A binder to this site on a heterokaryon incompatibility domain-containing protein faces a mixed chemical surface. Strands and loops place aromatic and aliphatic side chains among amides and charges of both signs, and any polar group that the binder buries needs a partner to replace the water it loses.

The target sequence: MTTYTLSIVVYGEGDDPNNRSHWAIVFHGAGADRGNLLQVSLIDRDRLWYQFDRRDDIAILSQNSEGYFQVATLTASQRVQAISIISKEPPPRNGRDRCQDWTMNCLIALEAEDLVPPGTSEWINGLVGRSATGLAQAVGGRWIANSR

The starting binder, a 125-residue nanobody: QVQLVESGGGSVQAGGSLRLSCAASGKTDSIFQMGWFRQAPGKEREGVAALDTLAGSTYYADSVKGRFTVSLDNAKNTVYLQMNSLKPEDTALYYCAAINEFIVLSLKASDYNYWGQGTQVTVSA

Here is the predicted structure of the unmutated complex.
């Protein structure tokens, strides 16, 4: 049975209060170094308007990434359902929410459909705003560091 | 804090080529987009080329499309601007710039957080 991992990739250290890390959701096979990345990208920096941004068959780790951590394991059919839900989550347009807030809303929607374990949203909510170093400490053995 | 240093400017005859380099240092892990801008005397600074550091996607101003190519060497944290078929109208001070957020490819100077000091390109007729 083919299974997929849902992980969060963390870009940038995010230790500057004005420059939090960017988060993206990635789906990948166990041990894979490439995956499908689902995120939001700014279309207007001053208004904090975002749009959905899907990138397929990309390296999970890049020069910009600090690392990633595993959130859930899904079947192939669960992955398809999860991608559909994430793709429909409204991008931030309210002038205050950013990529981490959108990622939280995605996880809430997935948890409501039993696609991630119960308690996942509360767990990830405790991670919002932390630096990459702080995230790595908090998620422990789930963390996979960029060895660059 | 990110520092950007351009090099490779100079004088060249029309029809010639130059390759500009922009070396990034400091907290480069927070750079998601690199761009080249130029400013001729008496004109506003204009975007020339942009590159997404994650996907490698590029975007060009119409005035340089087909003549200029932007590229990235991840190992050296260096972006290049290959300028071919240069025209006198390309004469300007060329700046490298960077964005520290995920944003759609942009040639709008106000979207860029970090700037180099510029390198002069002069194209004689």
């Amino acid at each position: 049975m083919t299974t997929y991992t849902l992980s969060i990739v963390v870009y940038g250290e995010g230790d500057d209060p004005n420059n939090r890390s960017h988060w993206a959701i990635v789906f990948h096979g166990a041990g894979a170094d490439r995956g499908n990345l689902l995120q939001v990208s700014l279309i207007d920096r001053d208004r904090l308007w975002y749009q959905f941004d899907r990138r397929d068959d990309i390296a999970i780790l890049s020069q910009n990434s600090e690392g990633y951590f595993q959130v859930a394991t899904l079947t192939a059919s669960q992955r398809v359902q999860a991608i559909s839900i994430i793709s429909k989550e409204p991008p931030p347009r309210n002038g205050r929410d950013r990529c981490q807030d959108w990622t939280m809303n995605c996880l809430i929607a997935l948890e409501a459909e039993d696609l991630v374990p119960p308690g996942t949203s509360e767990w990830i909510n405790g991670l919002v705003g932390r630096s990459a170093t702080g995230l790595a400490q908090a998620v422990g053995g789930r963390w996979i560091a960029n060895s660059r | 804090q990110v520092q950007l240093v351009e090099s490779g400017g100079g004088s060249v005859q029309a029809g010639g080529s130059l390759r500009l380099s922009c070396a990034a240092s400091g907290k480069t892990d927070s750079i998601f987009q690199m761009g080249w801008f130029r400013q001729a005397p008496g004109k506003e600074r204009e975007g020339v080329a942009a590159l997404d550091t994650l996907a490698g996607s590029t975007y060009y101003a119409d005035s340089v499309k087909g003549r200029f190519t932007v590229s990235l060497d991840n190992a050296k944290n260096t972006v290049y601007l290959q300028m071919n078929s240069l025209k006198p109208e390309d004469t300007a001070l060329y700046y490298c710039a960077a964005i520290n957020e995920f944003i759609v490819l942009s040639l709008k100077a106000s979207d860029y957080n970090y700037w180099g000091q510029g390198t002069q390109v002069t194209v004689s007729a």

Residues are numbered sequentially along each chain, not by an antibody scheme. All structures and binding effects here were computed rather than measured. Each round mutated the parent, the best design up to that point.

Round 1 made T53N in CDR2, where threonine hydrogen-bonded to the target's N64. The binder carrying it was predicted to match the parent in binding the target, and was not kept. Asparagine only grazed N64, suggesting that the hydrogen bond contributed little overall.

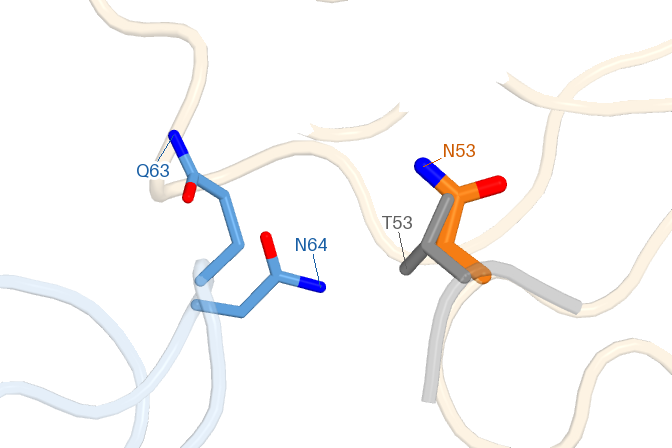
T53N near target Q63 and N64, with the old side chain gray, the new one orange and target residues blue. In every panel, a dashed line is a polar contact in that particular model; only those that persist from model to model count as bonds in the text.

Round 2 tried I103W in CDR3, where isoleucine rested against target L42. The prediction was no gain, no loss, so the parent stood. Tryptophan spread across target L42, I43, D44 and R45, but covering more of this partly charged surface apparently brought no net benefit.

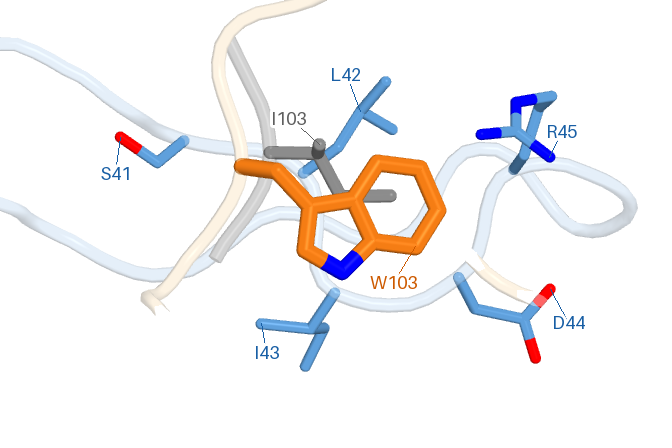
I103W beside target S41, L42, I43, D44 and R45.

Round 3 combined T53P+E101P. Besides T53's bond to target N64, this replaced a CDR3 glutamate that touched target L42 and formed salt bridges with R45 and R98. The variant lost a great deal of predicted affinity and was discarded. It could not be placed reliably on the target. Lost salt bridges or proline's backbone constraints could be responsible, and the two mutations cannot be separated.

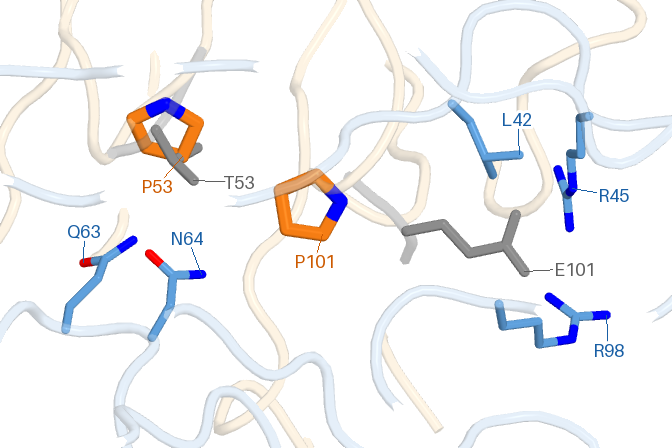
T53P+E101P laid onto the parent's pose, with target L42, R45, Q63, N64 and R98.

Round 4 introduced S110R at a CDR3 serine that only brushed target R45. This binder was expected to bind about as well as the parent, and was set aside. Arginine formed a salt bridge with target D46, but water probably competed well for both charges.

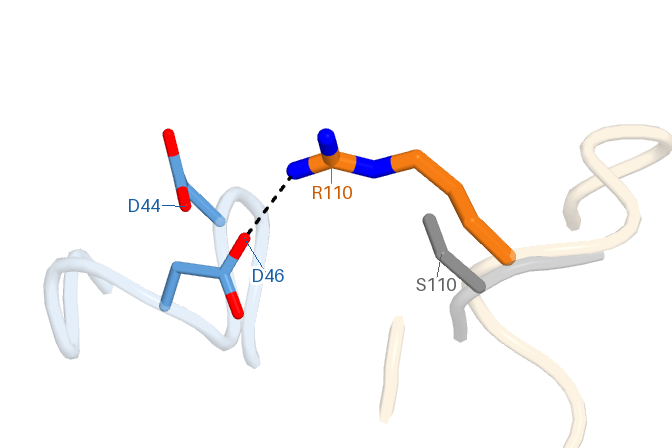
S110R with target D44 and D46.

Round 5 made D29E in CDR1, where aspartate sat near the like charge of target E66. The variant was a keeper, predicted to bind better, and became the parent. Glutamate made a backbone hydrogen bond with target N64 and lay against R148. Its extra methylene may have let the charge move away from E66 in this setting.

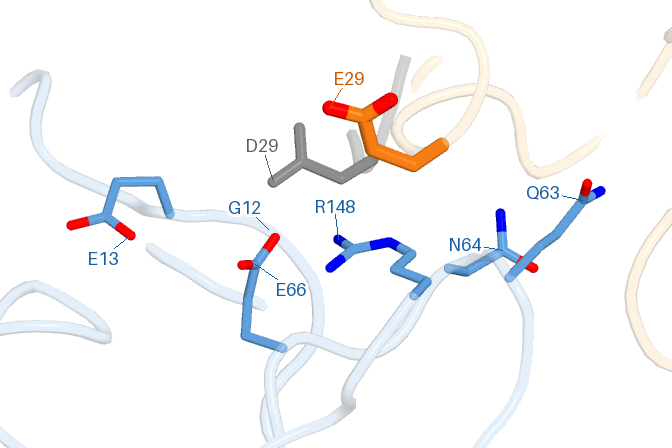
D29E among target G12, E13, Q63, N64, E66 and R148.

Round 6 tested I103M, again replacing the isoleucine on target L42. The variant gained predicted affinity and was carried forward. Methionine touched the same leucine, while the binder's F102 picked up target S41 and left Y11, and its E101 came off L42. A flexible, unbranched chain may let the loop settle better than either isoleucine or tryptophan, though the contacts alone do not explain the gain.

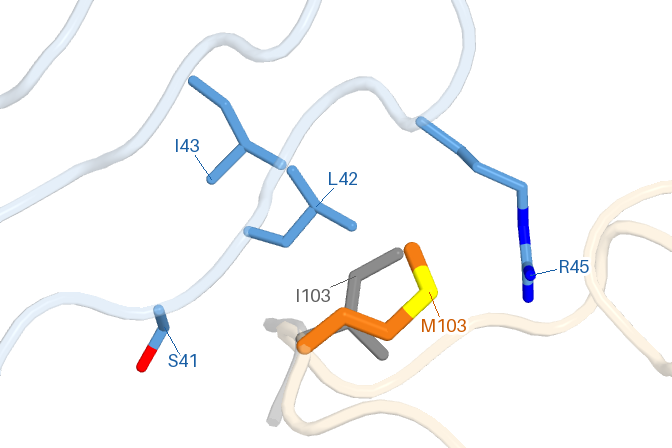
I103M beside target S41, L42, I43 and R45.

Round 7 made D52E in CDR2, where aspartate formed a salt bridge with target R55. This binder outperformed the parent in predicted binding and replaced it. The bridge remained, and the binder's F102 added a contact with target V40. The longer acid plausibly reached the arginine with less strain.

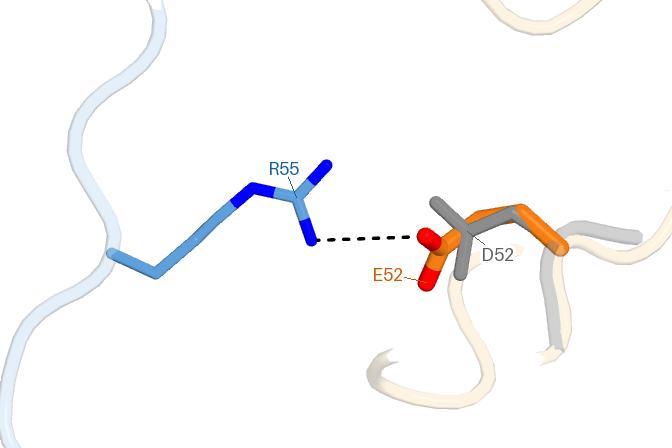
D52E with target R55.

Round 8 tried N113Y in CDR3, where asparagine made only marginal contact with target R45 in this parent. The modelled result was neither gain nor loss, and the mutation was left behind. Tyrosine also just skimmed R45, so the ring seems to have found little to hold.

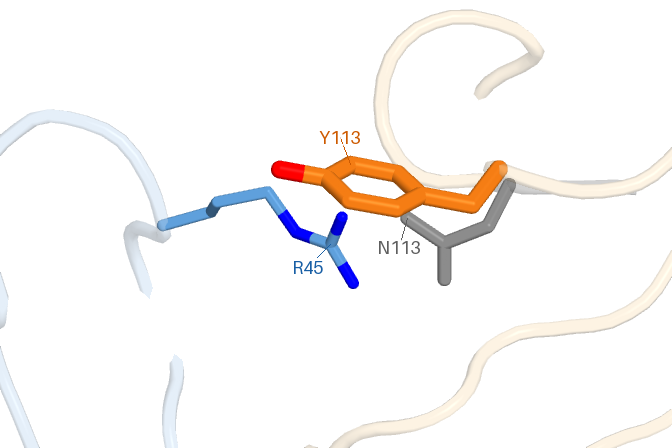
N113Y with target R45.

Round 9 introduced T28I at a CDR1 threonine with no consistent target contact. The variant kept its predicted affinity and was not adopted. A backbone hydrogen bond to target Q63 appeared, but isoleucine's side chain cannot form such bonds and probably added little itself.

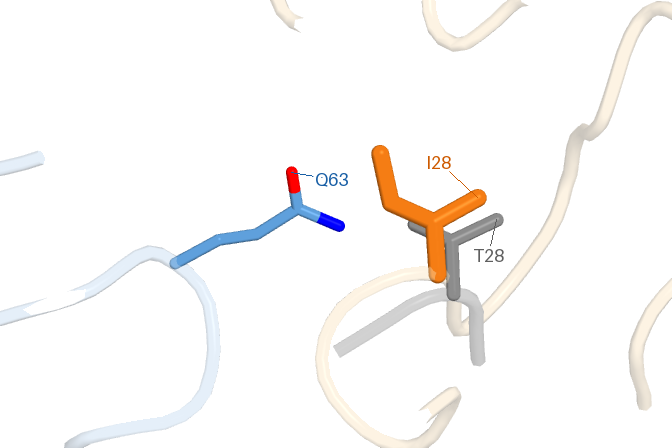
T28I with target Q63.

Round 10 paired E29D+T53V, changing two residues that hydrogen-bonded to target N64, the glutamate through a backbone bond. The pair was predicted to outperform the parent, and both were carried forward. The restored D29 lay against target G12, N64 and E66 and bonded to the backbone of E13, although it was again near E66's charge. V53 packed against target Q63. Elsewhere, the binder's F32 reached target H22, L54 reached L37, and framework N77 bonded to Q63. CDR1 and CDR2 seem to have reseated together, and this round alone could not divide the credit.

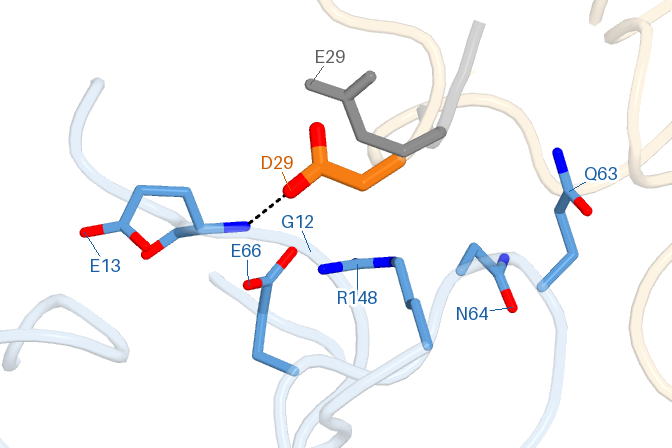
E29D among target G12, E13, Q63, N64, E66 and R148.

Round 11 combined L54F+I99N. The CDR2 leucine packed against target Y11 and L37, while the CDR3 isoleucine scarcely reached R45. The variant was dropped, being predicted to bind worse. Phenylalanine kept Y11 but traded L37 for target R55 and I58, and the binder's D29 lost its packing on G12 and N64. N99 stayed at the fringe of R45. The ring may have disturbed the fit, but I99N could also have contributed.

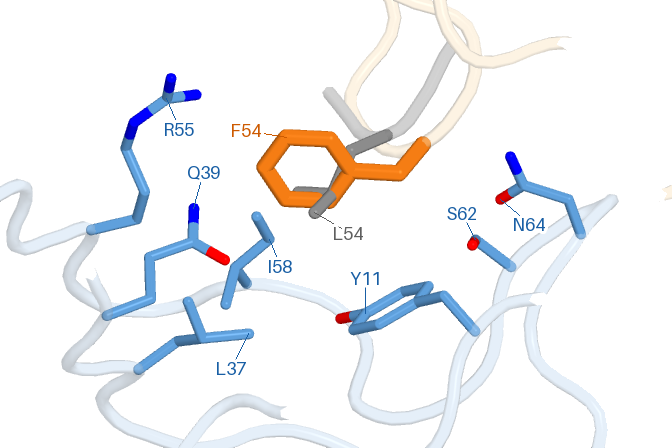
L54F among target Y11, L37, Q39, R55, I58, S62 and N64.

Round 12 made L54W alone, replacing the same leucine on target Y11 and L37. The variant lost predicted affinity, and leucine stayed. Tryptophan touched target Y11, R55, I58 and N64 but not L37. In CDR1, K27 lost its salt bridge to target D15, and D29 lost G12 and E13. Both aromatics therefore missed L37 and came with changes in CDR1, suggesting that the space suits something leucine-sized.

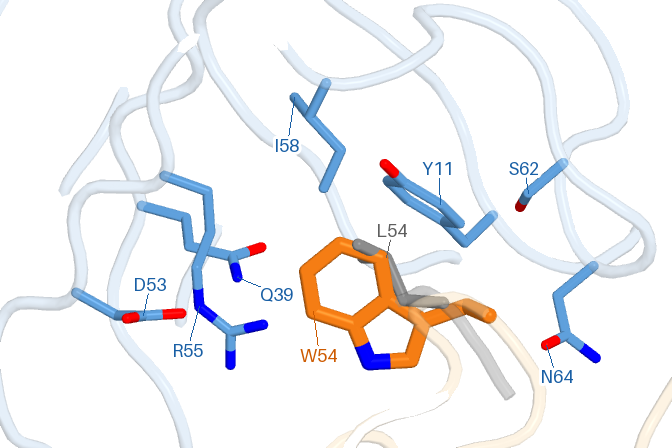
L54W among target Y11, Q39, D53, R55, I58, S62 and N64.

Round 13 tested F32G, removing a CDR1 ring that packed against target Y11, H22 and N64. This binder was predicted to fall far short of the parent and was rejected. Glycine made no lasting contact, and the binder's D29, L54 and F102 lost packing on target N64, L37 and Q39, respectively. The ring probably both filled space and braced the neighboring loops, and glycine's flexibility may have added to the cost.

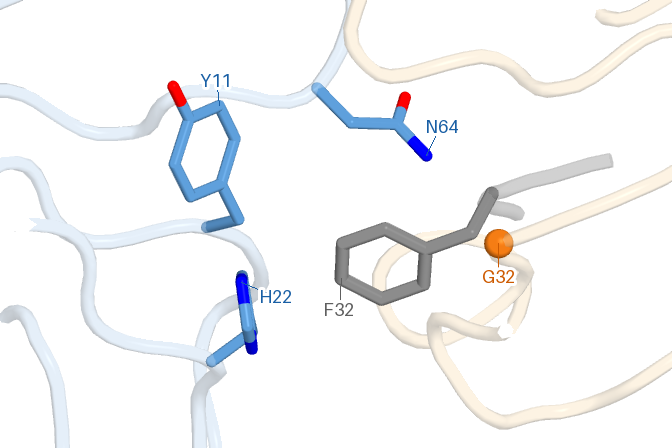
F32G with target Y11, H22 and N64.

Round 14 introduced A55D at a CDR2 alanine that lightly touched target R55 and I58. No gain or loss was predicted, so the parent remained. Aspartate formed a salt bridge with R55, but that arginine already had the binder's E52 as a partner, and a second acid may only have repaid its own desolvation.

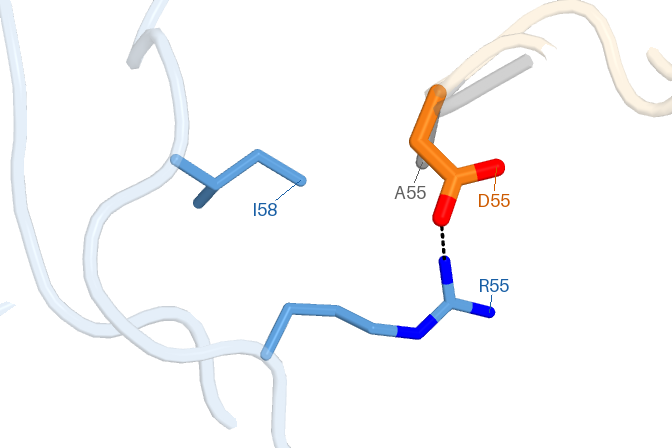
A55D with target R55 and I58.

Round 15 made the reversion V53T, replacing the valine that lay against target Q63. The variant lost predicted affinity, so valine was retained. Threonine regained its hydrogen bond to target N64, while the binder's D29 lost packing on G12 and N64. This isolated valine's advantage when aspartate occupied position 29. The two side chains are similar in shape, so a methyl in place of the hydroxyl probably allowed better seating of the loops.

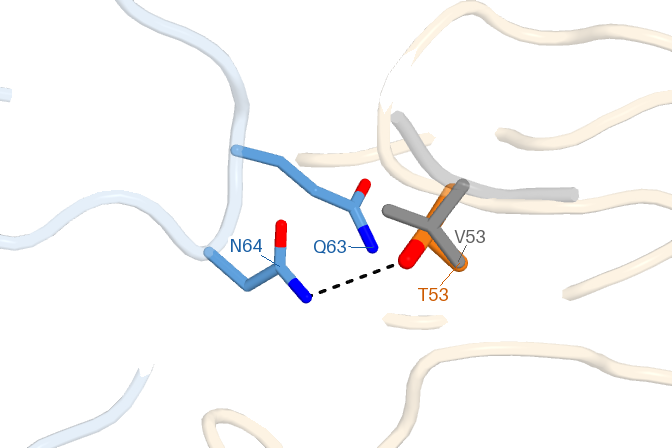
V53T with target Q63 and N64.

Round 16 tried F102K in CDR3. The phenylalanine packed against target H22, Q39, V40, S41 and D53, and its backbone paired with that of L42. The lysine variant was predicted to bind on a par with the parent and was not kept. It preserved the backbone bond and the contacts with H22 and S41, and added a hydrogen bond to S41 and a salt bridge with D53. These polar gains may have offset both the lost packing and the nearby positive charge of target R55.

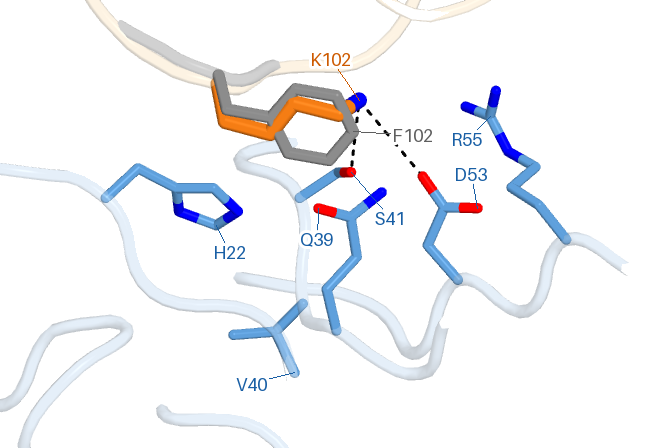
F102K among target H22, Q39, V40, S41, D53 and R55.

The best design overall came from round 10. It differed from the start by D52E+T53V+I103M, since position 29 had returned to aspartate. It was predicted to bind far better than the starting nanobody, with a confidently modelled interface.

Its sequence: QVQLVESGGGSVQAGGSLRLSCAASGKTDSIFQMGWFRQAPGKEREGVAALEVLAGSTYYADSVKGRFTVSLDNAKNTVYLQMNSLKPEDTALYYCAAINEFMVLSLKASDYNYWGQGTQVTVSA

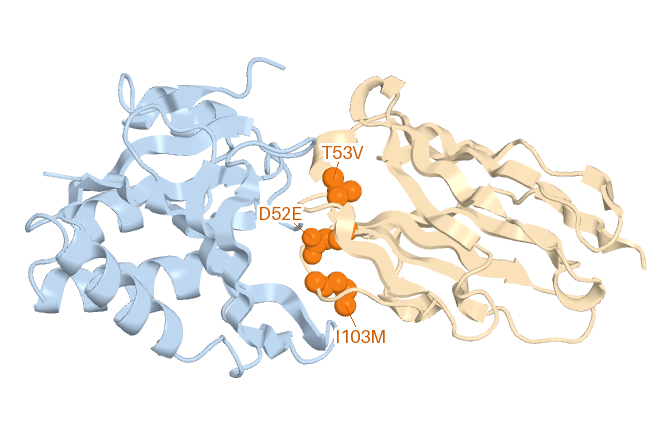
The final complex, with the target pale blue, the binder pale orange and the side chains that differ from the start as orange spheres.

For this target, the predictions favor closely fitted nonpolar side chains in CDR1 and CDR2: phenylalanine at binder position 32 against target Y11 and H22, valine at 53 against Q63, and leucine at 54 against Y11 and L37. Position 52 favors glutamate over aspartate opposite target R55. The choice of acid at 29 appears tied to its surroundings: glutamate did better alongside T53, while the best design held aspartate alongside V53.

In CDR3, the favored design pairs the backbones of 102 and 104 with target L42 and places methionine at 103 against that leucine. Position 102 accepts either phenylalanine or lysine. The salt bridges from binder E101 to target R45 and R98, and from K27 to D15, are sensible to preserve, although neither residue was tested alone.

The predictions argue against removing the ring at 32, putting a large aromatic at 54, or introducing prolines at 53 and 101 together. They offer no reward for extra salt bridges from 55 or 110, or for aromatic bulk at 103 or 113. On this surface they favor side chains that let neighboring loops fit together over those that merely add contacts.